Biochemist: What is the target, and where does the binder sit on it?

Structural biologist: It is the FKBP-type prolyl isomerase domain of trigger factor from Borrelia turicatae. The binder, a nanobody, lies along an exposed strand and reaches a neighbouring loop. All structures and binding outcomes here come from computation, and none has been measured.

Biochemist: The target sequence is: GSIVRVDFVELDDSLSEILTTKRQDFVFTVGESNNYYGFDNDIIGMKKDEEKIVEKNYGMDYKFSELANSFKRLKISLKDIKRRDIP

The starting nanobody is: EVQLVESGGGLVQPGGSLRLSCAASGFTFRLSRMGWFRQAPGQEREFVALIYEELGGTDYEDSAKGRFTISRDNAKNTVYLQMNSLKPEDTGVYFCAAVVRGSDPGTYYLYWGQGTQVTVSS

Folding the sequences together gives this model.
Amino acid sequence: GSIVRVDFVELDDSLSEILTTKRQDFVFTVGESNNYYGFDNDIIGMKKDEEKIVEKNYGMDYKFSELANSFKRLKISLKDIKRRDIP
Amino acid sequence: EVQLVESGGGLVQPGGSLRLSCAASGFTFRLSRMGWFRQAPGQEREFVALIYEELGGTDYEDSAKGRFTISRDNAKNTVYLQMNSLKPEDTGVYFCAAVVRGSDPGTYYLYWGQGTQVTVSS
């Protein structure tokens, strides 16, 4: 899969950043990471410098118990794409 | 192509007023959430005000409550920010934001204008 560099952060209902959740320059290979929020598929089709807001509902069986039975709003900013494997 | 063009910024004295406008095109304006954010030098862009689609419920950052009013004119595809009782700490570049619904449920795209400078100084 593609190697991407992203910034991401949780947003509150006013679309303000919840700063304790902010990650900058997070680098991973799409499909190969143990992604905490599970946003690998949300990056597919994004352009460099694009910002996407995704709303996630996590079920009770979600692998990271801190997120189970919760709703999160994430802002994802795509900073770089290498090895353009995105279909 | 989504375009957001802000206007109405300027230099005012403390206690003064300004009205910002943001003309929007390239998306279905009435179905999109719109907002204003500001950025002071060396700081991150901060939320100021948000207006919901259609009938326009609103939300404000704490210091703006009672002083700023966000409004929208869906016929003109324009969002406004009326700023009263301005303070030096309101100084910054004010950006219009559009939160445009994507095709997948729960997915939105965030677009920004170029910004308009607001300076509150004696």
């Amino acid at each position: 899969g593609s190697i991407v560099r992203v910034d991401f952060v949780e947003l509150d209902d006013s679309l303000s950043e919840i700063l304790t959740t902010k990650r900058q320059d997070f680098v991973f290979t799409v499909g190969e990471s143990n992604n905490y929020y599970g946003f690998d598929n949300d990056i597919i089709g994004m352009k460099k410098d694009e910002e996407k807001i995704v709303e996630k509902n996590y079920g009770m069986d979600y692998k990271f118990s801190e997120l189970a039975n919760s709703f999160k709003r994430l802002k994802i900013s795509l900073k770089d794409i290498k090895r353009r494997d995105i279909p | 192509e989504v375009q957001l063009v802000e206007s109405g910024g300027g230099l005012v004295q403390p206690g003064g007023s300004l009205r910002l406008s943001c003309a929007a095109s390239g998306f279905t304006f009435r179905l999109s959430r719109m907002g204003w954010f500001r950025q002071a030098p060396g700081q991150e862009r901060e939320f100021v005000a948000l207006i919901y689609e259609e009938l326009g419920g609103t939300d404000y950052e704490d210091s703006a409550k009672g002083r700023f009013t966000i409004s929208r004119d869906n016929a003109k595809n324009t969002v406004y920010l009326q700023m009263n009782s301005l303070k030096p700490e309101d100084t910054g570049v004010y950006f219009c934001a559009a939160v445009v619904r994507g095709s997948d449920p729960g997915t939105y795209y965030l677009y920004w204008g170029q910004g308009t400078q607001v300076t509150v100084s004696s």

Numbering runs sequentially along each chain, with no antibody scheme. How do the two meet?

Structural biologist: In the binder's CDR3, Gly106, Tyr108 and Leu110 form backbone hydrogen bonds with target Glu55, Ile53 and Glu51, respectively. CDR2 and framework residues meet the target loop around Ser14.

Biochemist: The first candidate is F29Y/E54G/Y109R. Binder Tyr109 rests against target Glu50 and Lys52, while Phe29 in CDR1 and Glu54 in CDR2 make no lasting contact. Does it bind more poorly than the start, as my colleague thinks?

Structural biologist: Yes, it is predicted to bind far more poorly, with no reliable pose. Losing the aromatic ring may be responsible, but the three edits are not separated.

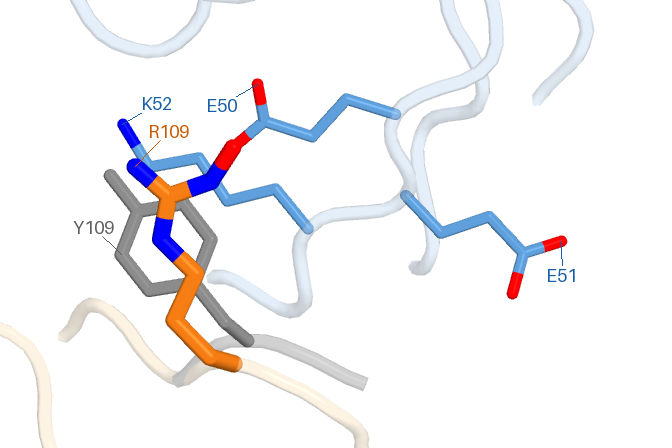
Y109R is shown near target Glu50, Glu51 and Lys52, with the old side chain gray, the new one orange and target residues blue. Each close-up shows one of several predicted models, with close polar atoms joined by dashes; the discussion ignores those that don't recur across predictions.

Biochemist: How does Y52W/T107V/Y108W change affinity? Binder Tyr52 grazes target Asp13, Thr107 meets target Lys52, and Tyr108 lies against target Ile53 and Glu55.

Structural biologist: It probably lowers it, and the new contacts are uncertain. Valine removes a hydroxyl and both tryptophans add bulk, any of which might disturb the fit.

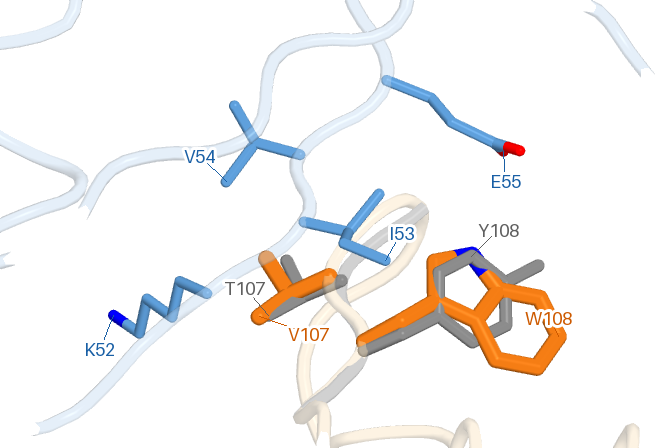
Y108W and T107V appear with target Lys52, Ile53, Val54 and Glu55.

Biochemist: R33I/Y108R/Y109K replaces both binder tyrosines on the target strand, plus CDR1's Arg33, which brushes target Leu15. Weaker or stronger?

Structural biologist: Much weaker in the prediction, with no settled placement. Two flexible, positive side chains may cover the strand less well than two rings, despite the target's glutamates.

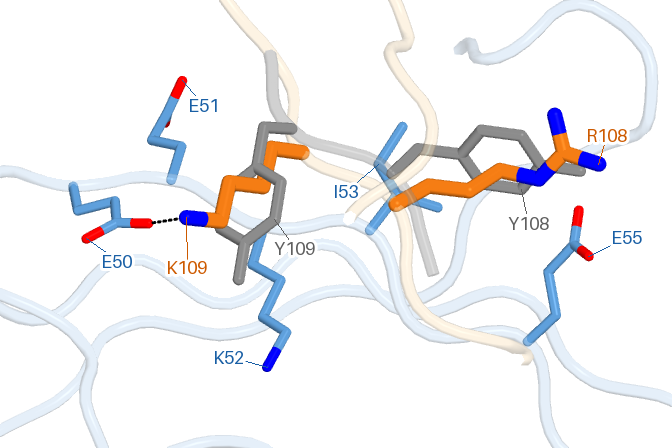
Y108R and Y109K are drawn beside target Glu50 to Ile53 and Glu55.

Biochemist: Is the binder improved by R33A/Y109D? It changes the same arginine near target Leu15 and the tyrosine on target Glu50 and Lys52.

Structural biologist: It appears not; predicted binding worsens. The pose is unclear, but aspartate offers little packing surface and could be repelled by target Glu50. The alanine may also contribute.

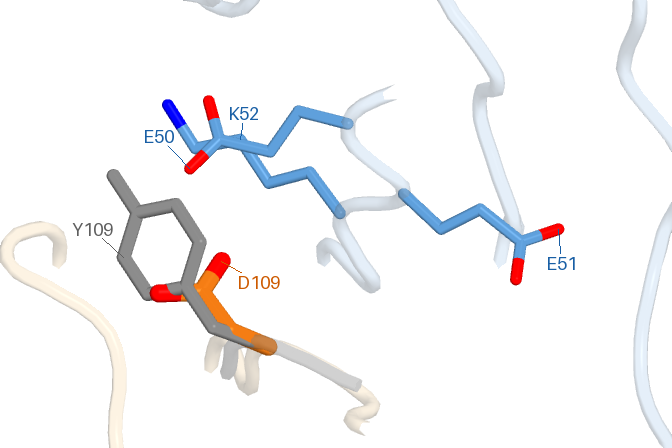
Y109D is overlaid on the earlier design's pose, beside target Glu50, Glu51 and Lys52.

Biochemist: Could L110F boost binding? Besides its backbone bond, binder Leu110 nestles against target Glu51 and Ile53.

Structural biologist: No, binding is expected to fall sharply, and no dependable pose emerges. Phenylalanine is still hydrophobic, so this single edit suggests that size or shape matters here.

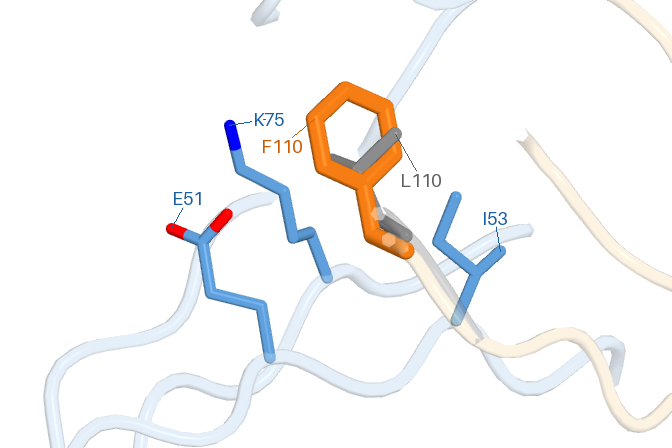
L110F is shown with target Glu51, Ile53 and Lys75.

Biochemist: L110D replaces that same leucine on target Glu51 and Ile53. My colleague expects poorer binding than the running best. Do you agree?

Structural biologist: Yes, the computed loss is large. The geometry is unresolved, but aspartate would remove hydrophobic packing and put a negative charge beside target Glu51.

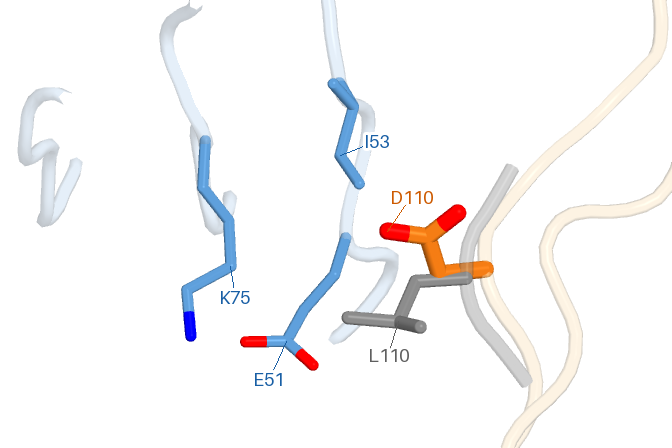
L110D is superimposed on the earlier design's pose, with target Glu51, Ile53 and Lys75.

Biochemist: What does G106R/Y108D/Y109Q do to affinity? Binder Gly106 bonds to the backbone of target Glu55, and the two tyrosines cover the strand alongside.

Structural biologist: It probably lowers it greatly, leaving no trustworthy contacts to read. Both rings go, and arginine may restrict a backbone shape that glycine allows. I cannot separate those effects.

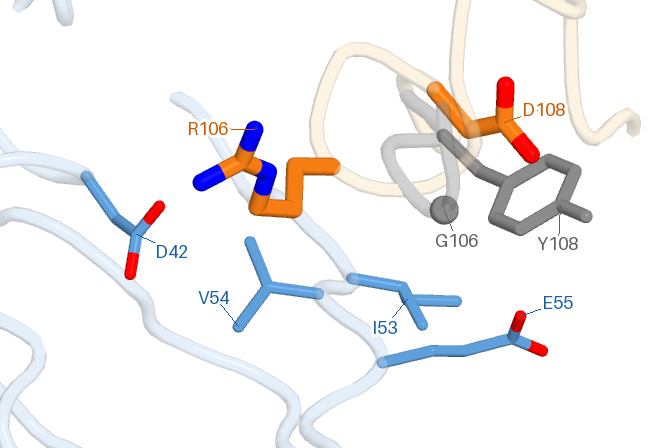
G106R and Y108D are laid onto the earlier design's pose, near target Asp42, Ile53, Val54 and Glu55.

Biochemist: Asp59 in CDR2 hydrogen-bonds to target Ser14, and binder Tyr109 lies on target Glu50 and Lys52. Weaker or stronger with D59T/Y109S?

Structural biologist: Weaker, by prediction, and the placement is uncertain. Threonine may not preserve the hydrogen bond, and serine is probably too small to replace the ring.

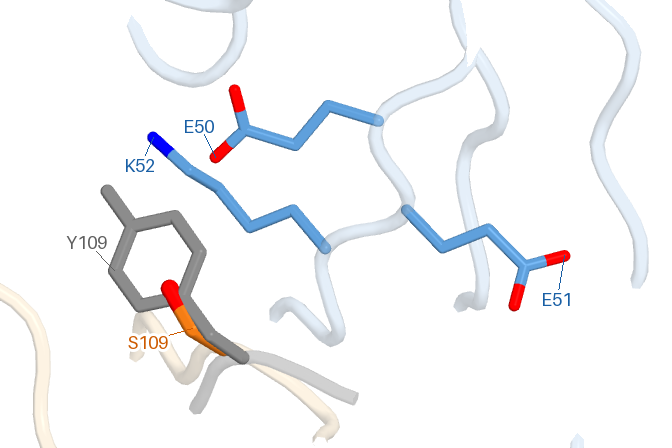
Y109S appears beside target Glu50, Glu51 and Lys52.

Biochemist: Does T107F improve the binder? Its Thr107 leans on target Lys52.

Structural biologist: It appears not; modelled binding is far worse. There is no clear pose to explain why, though a bulky ring may fit poorly between two residues that make backbone bonds to the target.

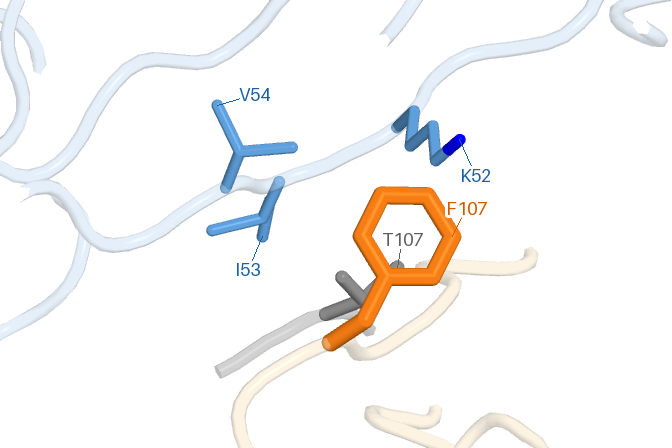
T107F is placed on the earlier design's pose, with target Lys52, Ile53 and Val54.

Biochemist: Could Y109W strengthen binding? Again, this is the binder tyrosine against target Glu50 and Lys52.

Structural biologist: Yes, it is predicted to, and this becomes the running best. Trp109 keeps both contacts and also reaches target Met46. The broader ring probably covers more nonpolar surface, including the carbon stems of the charged residues. That fits the losses in candidates with polar or charged replacements here.

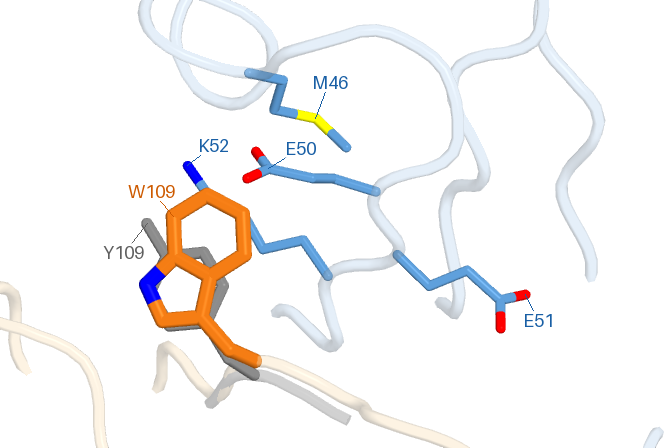
Y109W is shown with target Met46, Glu50, Glu51 and Lys52.

Biochemist: With Trp109 carried forward, R33W/Y108N changes the binder arginine skimming target Leu15 and the tyrosine on target Ile53 and Glu55. Is binding poorer, as my colleague suspects?

Structural biologist: Yes, far poorer in the prediction, without a convincing pose. Asparagine probably cannot cover target Ile53 as tyrosine does, though the added tryptophan could also interfere.

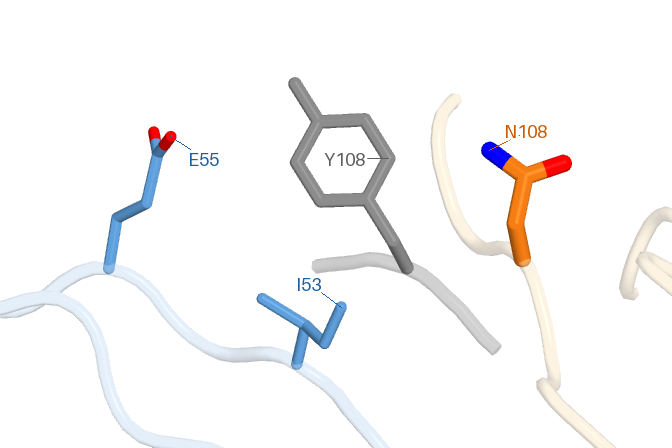
Y108N is drawn with target Ile53 and Glu55.

Biochemist: How does Y52F/G106R/L110T change affinity? Binder Tyr52 just reaches target Asp13, Gly106 bonds to target Glu55, and Leu110 now sits against target Glu51 and Lys75.

Structural biologist: The expected drop is large, and the contacts cannot be assigned. Two of the residues pairing with the target strand change together, which seems a likelier cause than the lost tyrosine hydroxyl.

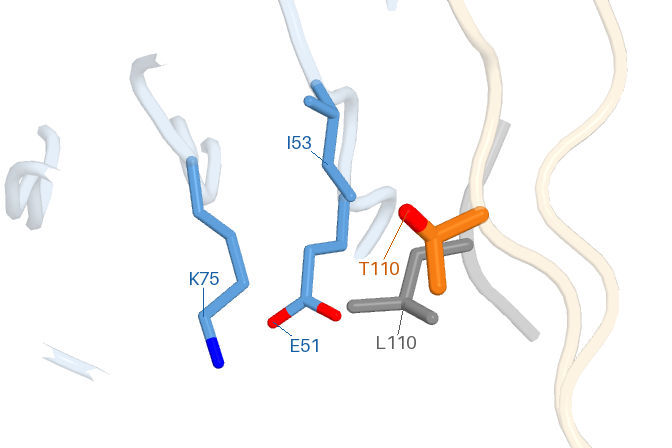
L110T appears with target Glu51, Ile53 and Lys75.

Biochemist: Weaker or stronger with L50A/T107V/Y108A? Leu50 in CDR2 touches target Ser14 and Leu15, while binder Thr107 and Tyr108 cover target Lys52, Ile53 and Glu55.

Structural biologist: Much weaker, as computed, with no well-defined arrangement. The alanines would strip packing from the loop and the strand at once. The valine's share is unknown.

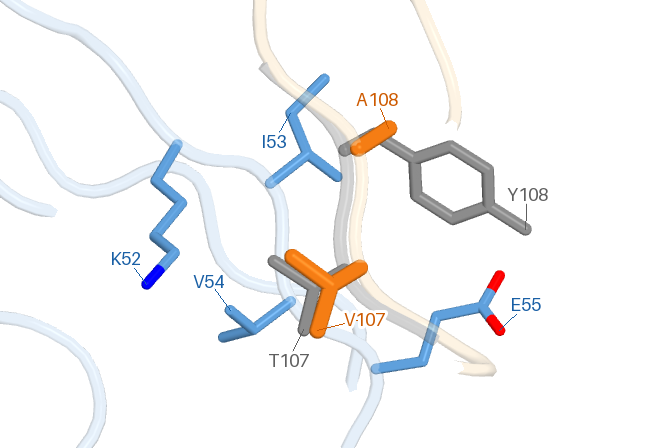
Y108A and T107V are shown beside target Lys52 to Glu55.

Biochemist: Is the binder improved by E54G/L55A/D104S? Its Glu54 and Leu55 in CDR2 and Asp104 in CDR3 have no persistent target contact.

Structural biologist: It appears so; predicted binding improves, and all three edits join the running best. The new residues make no stable contact either, though binder Thr107 shifts from target Lys52 to Val54. The contacts do not explain the gain. Removing two negative charges might help near an acidic site, but that is conjecture.

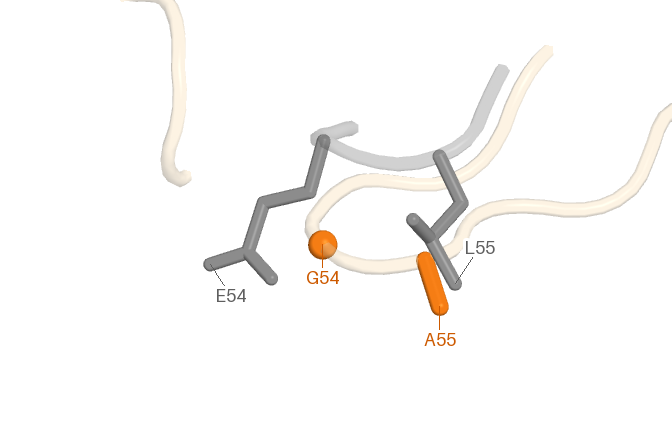
E54G and L55A are shown, with no target residue near enough to draw.

Biochemist: Could A55G/W109K raise affinity? Binder Ala55 has no regular partner, while Trp109 covers target Met46, Glu50 and Lys52.

Structural biologist: No, modelled affinity falls steeply, and the pose is unreliable. Losing the broad ring is the likeliest reason, although glycine could also loosen CDR2.

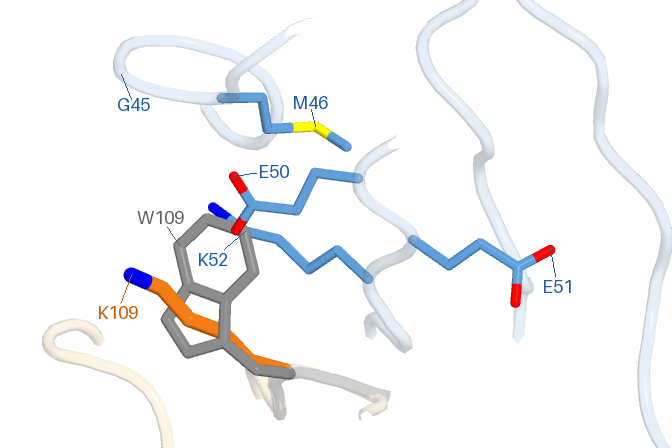
W109K appears with target Gly45, Met46 and Glu50 to Lys52.

Biochemist: In CDR3, Val99 touches target Ile53, Thr107 target Val54, and Tyr108 target Ile53 and Glu55. My colleague thinks V99A/T107P/Y108W binds more poorly than the running best. What is your opinion?

Structural biologist: The prediction agrees, by a wide margin, and gives no firm pose. Proline could distort the paired backbone, while alanine and tryptophan could upset packing around target Ile53.

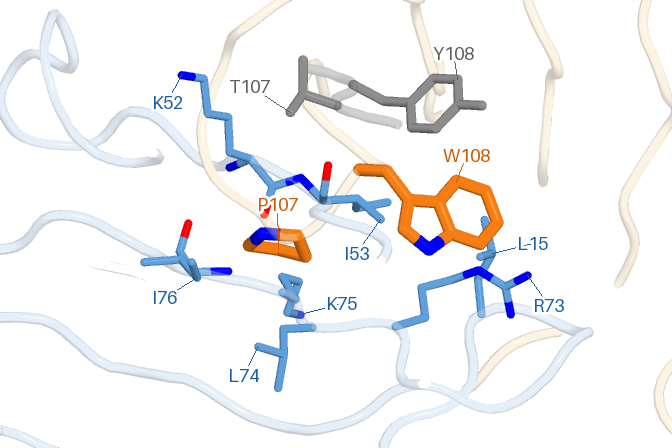
Y108W and T107P are overlaid on the earlier design's pose, with target residues including Leu15, Lys52, Ile53 and Lys75.

Biochemist: How does L50A/Y52H/L110W affect affinity? Binder Leu50 rests on target Leu15, Tyr52 grazes target Asp13, and Leu110 meets target Glu51 and Lys75.

Structural biologist: It is predicted to lower it greatly. Yet Trp110 keeps the backbone bond and touches target Leu15, Glu51, Ile53 and Lys75. Binder Ala50 only brushes target Ser14, and His52 has no lasting contact. Elsewhere, binder Arg33 settles on target Leu15, Phe47 gains target Ser16, and Thr107 returns from target Val54 to Lys52, while Asp59 loses its hydrogen bond to target Ser14. The large ring may push the interface out of its preferred fit, though the CDR2 edits could too.

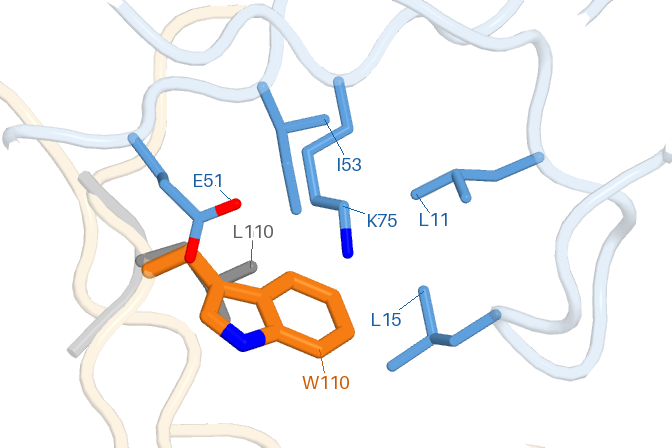
L110W is drawn among target Leu11, Leu15, Glu51, Ile53 and Lys75.

Biochemist: L50W/Y52G changes the same CDR2 pair, the leucine on target Leu15 and the tyrosine near target Asp13. Weaker or stronger?

Structural biologist: Stronger, by prediction, so both edits are kept. Trp50 only skims target Ser14 and Gly52 has no consistent contact, but binder Arg33 now rests against target Leu15. Glycine may make room for tryptophan and let that arginine settle, although neither edit is tested alone.

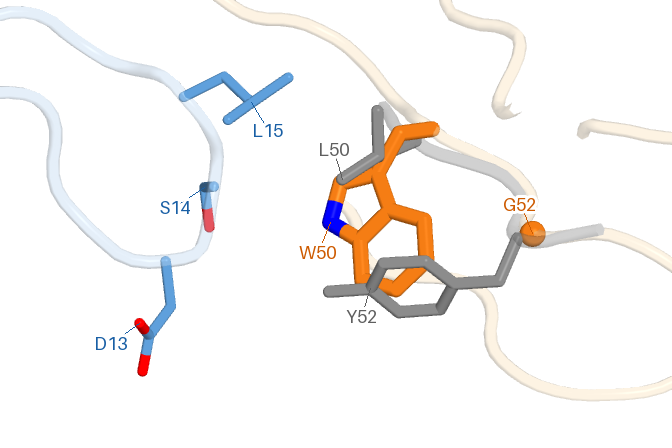
L50W and Y52G are shown with target Asp13, Ser14 and Leu15.

Biochemist: Which design is best overall?

Structural biologist: The one carrying L50W/Y52G/E54G/L55A/D104S/Y109W. It is predicted to bind far better than the start, with moderate confidence in the modelled interface.

Its sequence is: EVQLVESGGGLVQPGGSLRLSCAASGFTFRLSRMGWFRQAPGQEREFVAWIGEGAGGTDYEDSAKGRFTISRDNAKNTVYLQMNSLKPEDTGVYFCAAVVRGSSPGTYWLYWGQGTQVTVSS

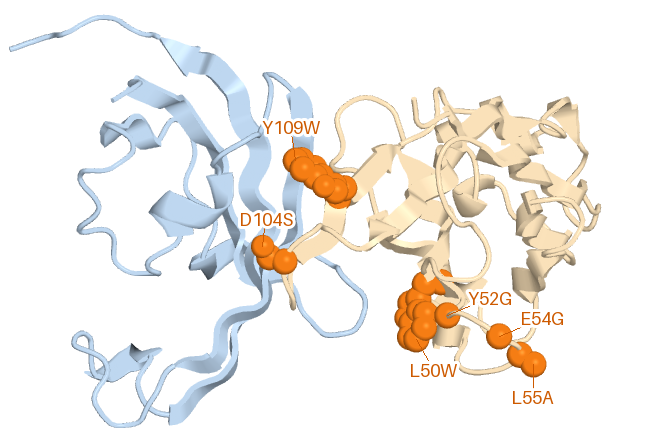
The whole final complex is shown with the target pale blue, the binder pale orange and side chains that differ from the start as orange spheres.

Biochemist: So what does this target want from a binder?

Structural biologist: The predictions favor a CDR3 that pairs with the target strand from Glu51 to Glu55, using glycine at binder position 106, threonine at 107, tyrosine at 108 and leucine at 110. Binder position 109 prefers a broad aromatic ring, with tryptophan reaching target Met46. Single edits support the preferences at 107, 109 and 110, while those at 106 and 108 rest on combinations.

Around that core, binder Val99 meets target Ile53, and Trp112 hydrogen-bonds to target Glu51. Binder Arg33, Phe47 and Asp59 hold target Ser14 and Leu15, and binder Glu44 forms a salt bridge with target Lys22, though it also lies near the like-charged target Glu17. The predictions also favor binder Trp50 with Gly52, and the smaller, uncharged set of Gly54, Ala55 and Ser104, each as a group.

They disfavor phenylalanine at 107 or 110, aspartate at 110, and combinations that trade the rings at 108 or 109 for small, polar or charged side chains.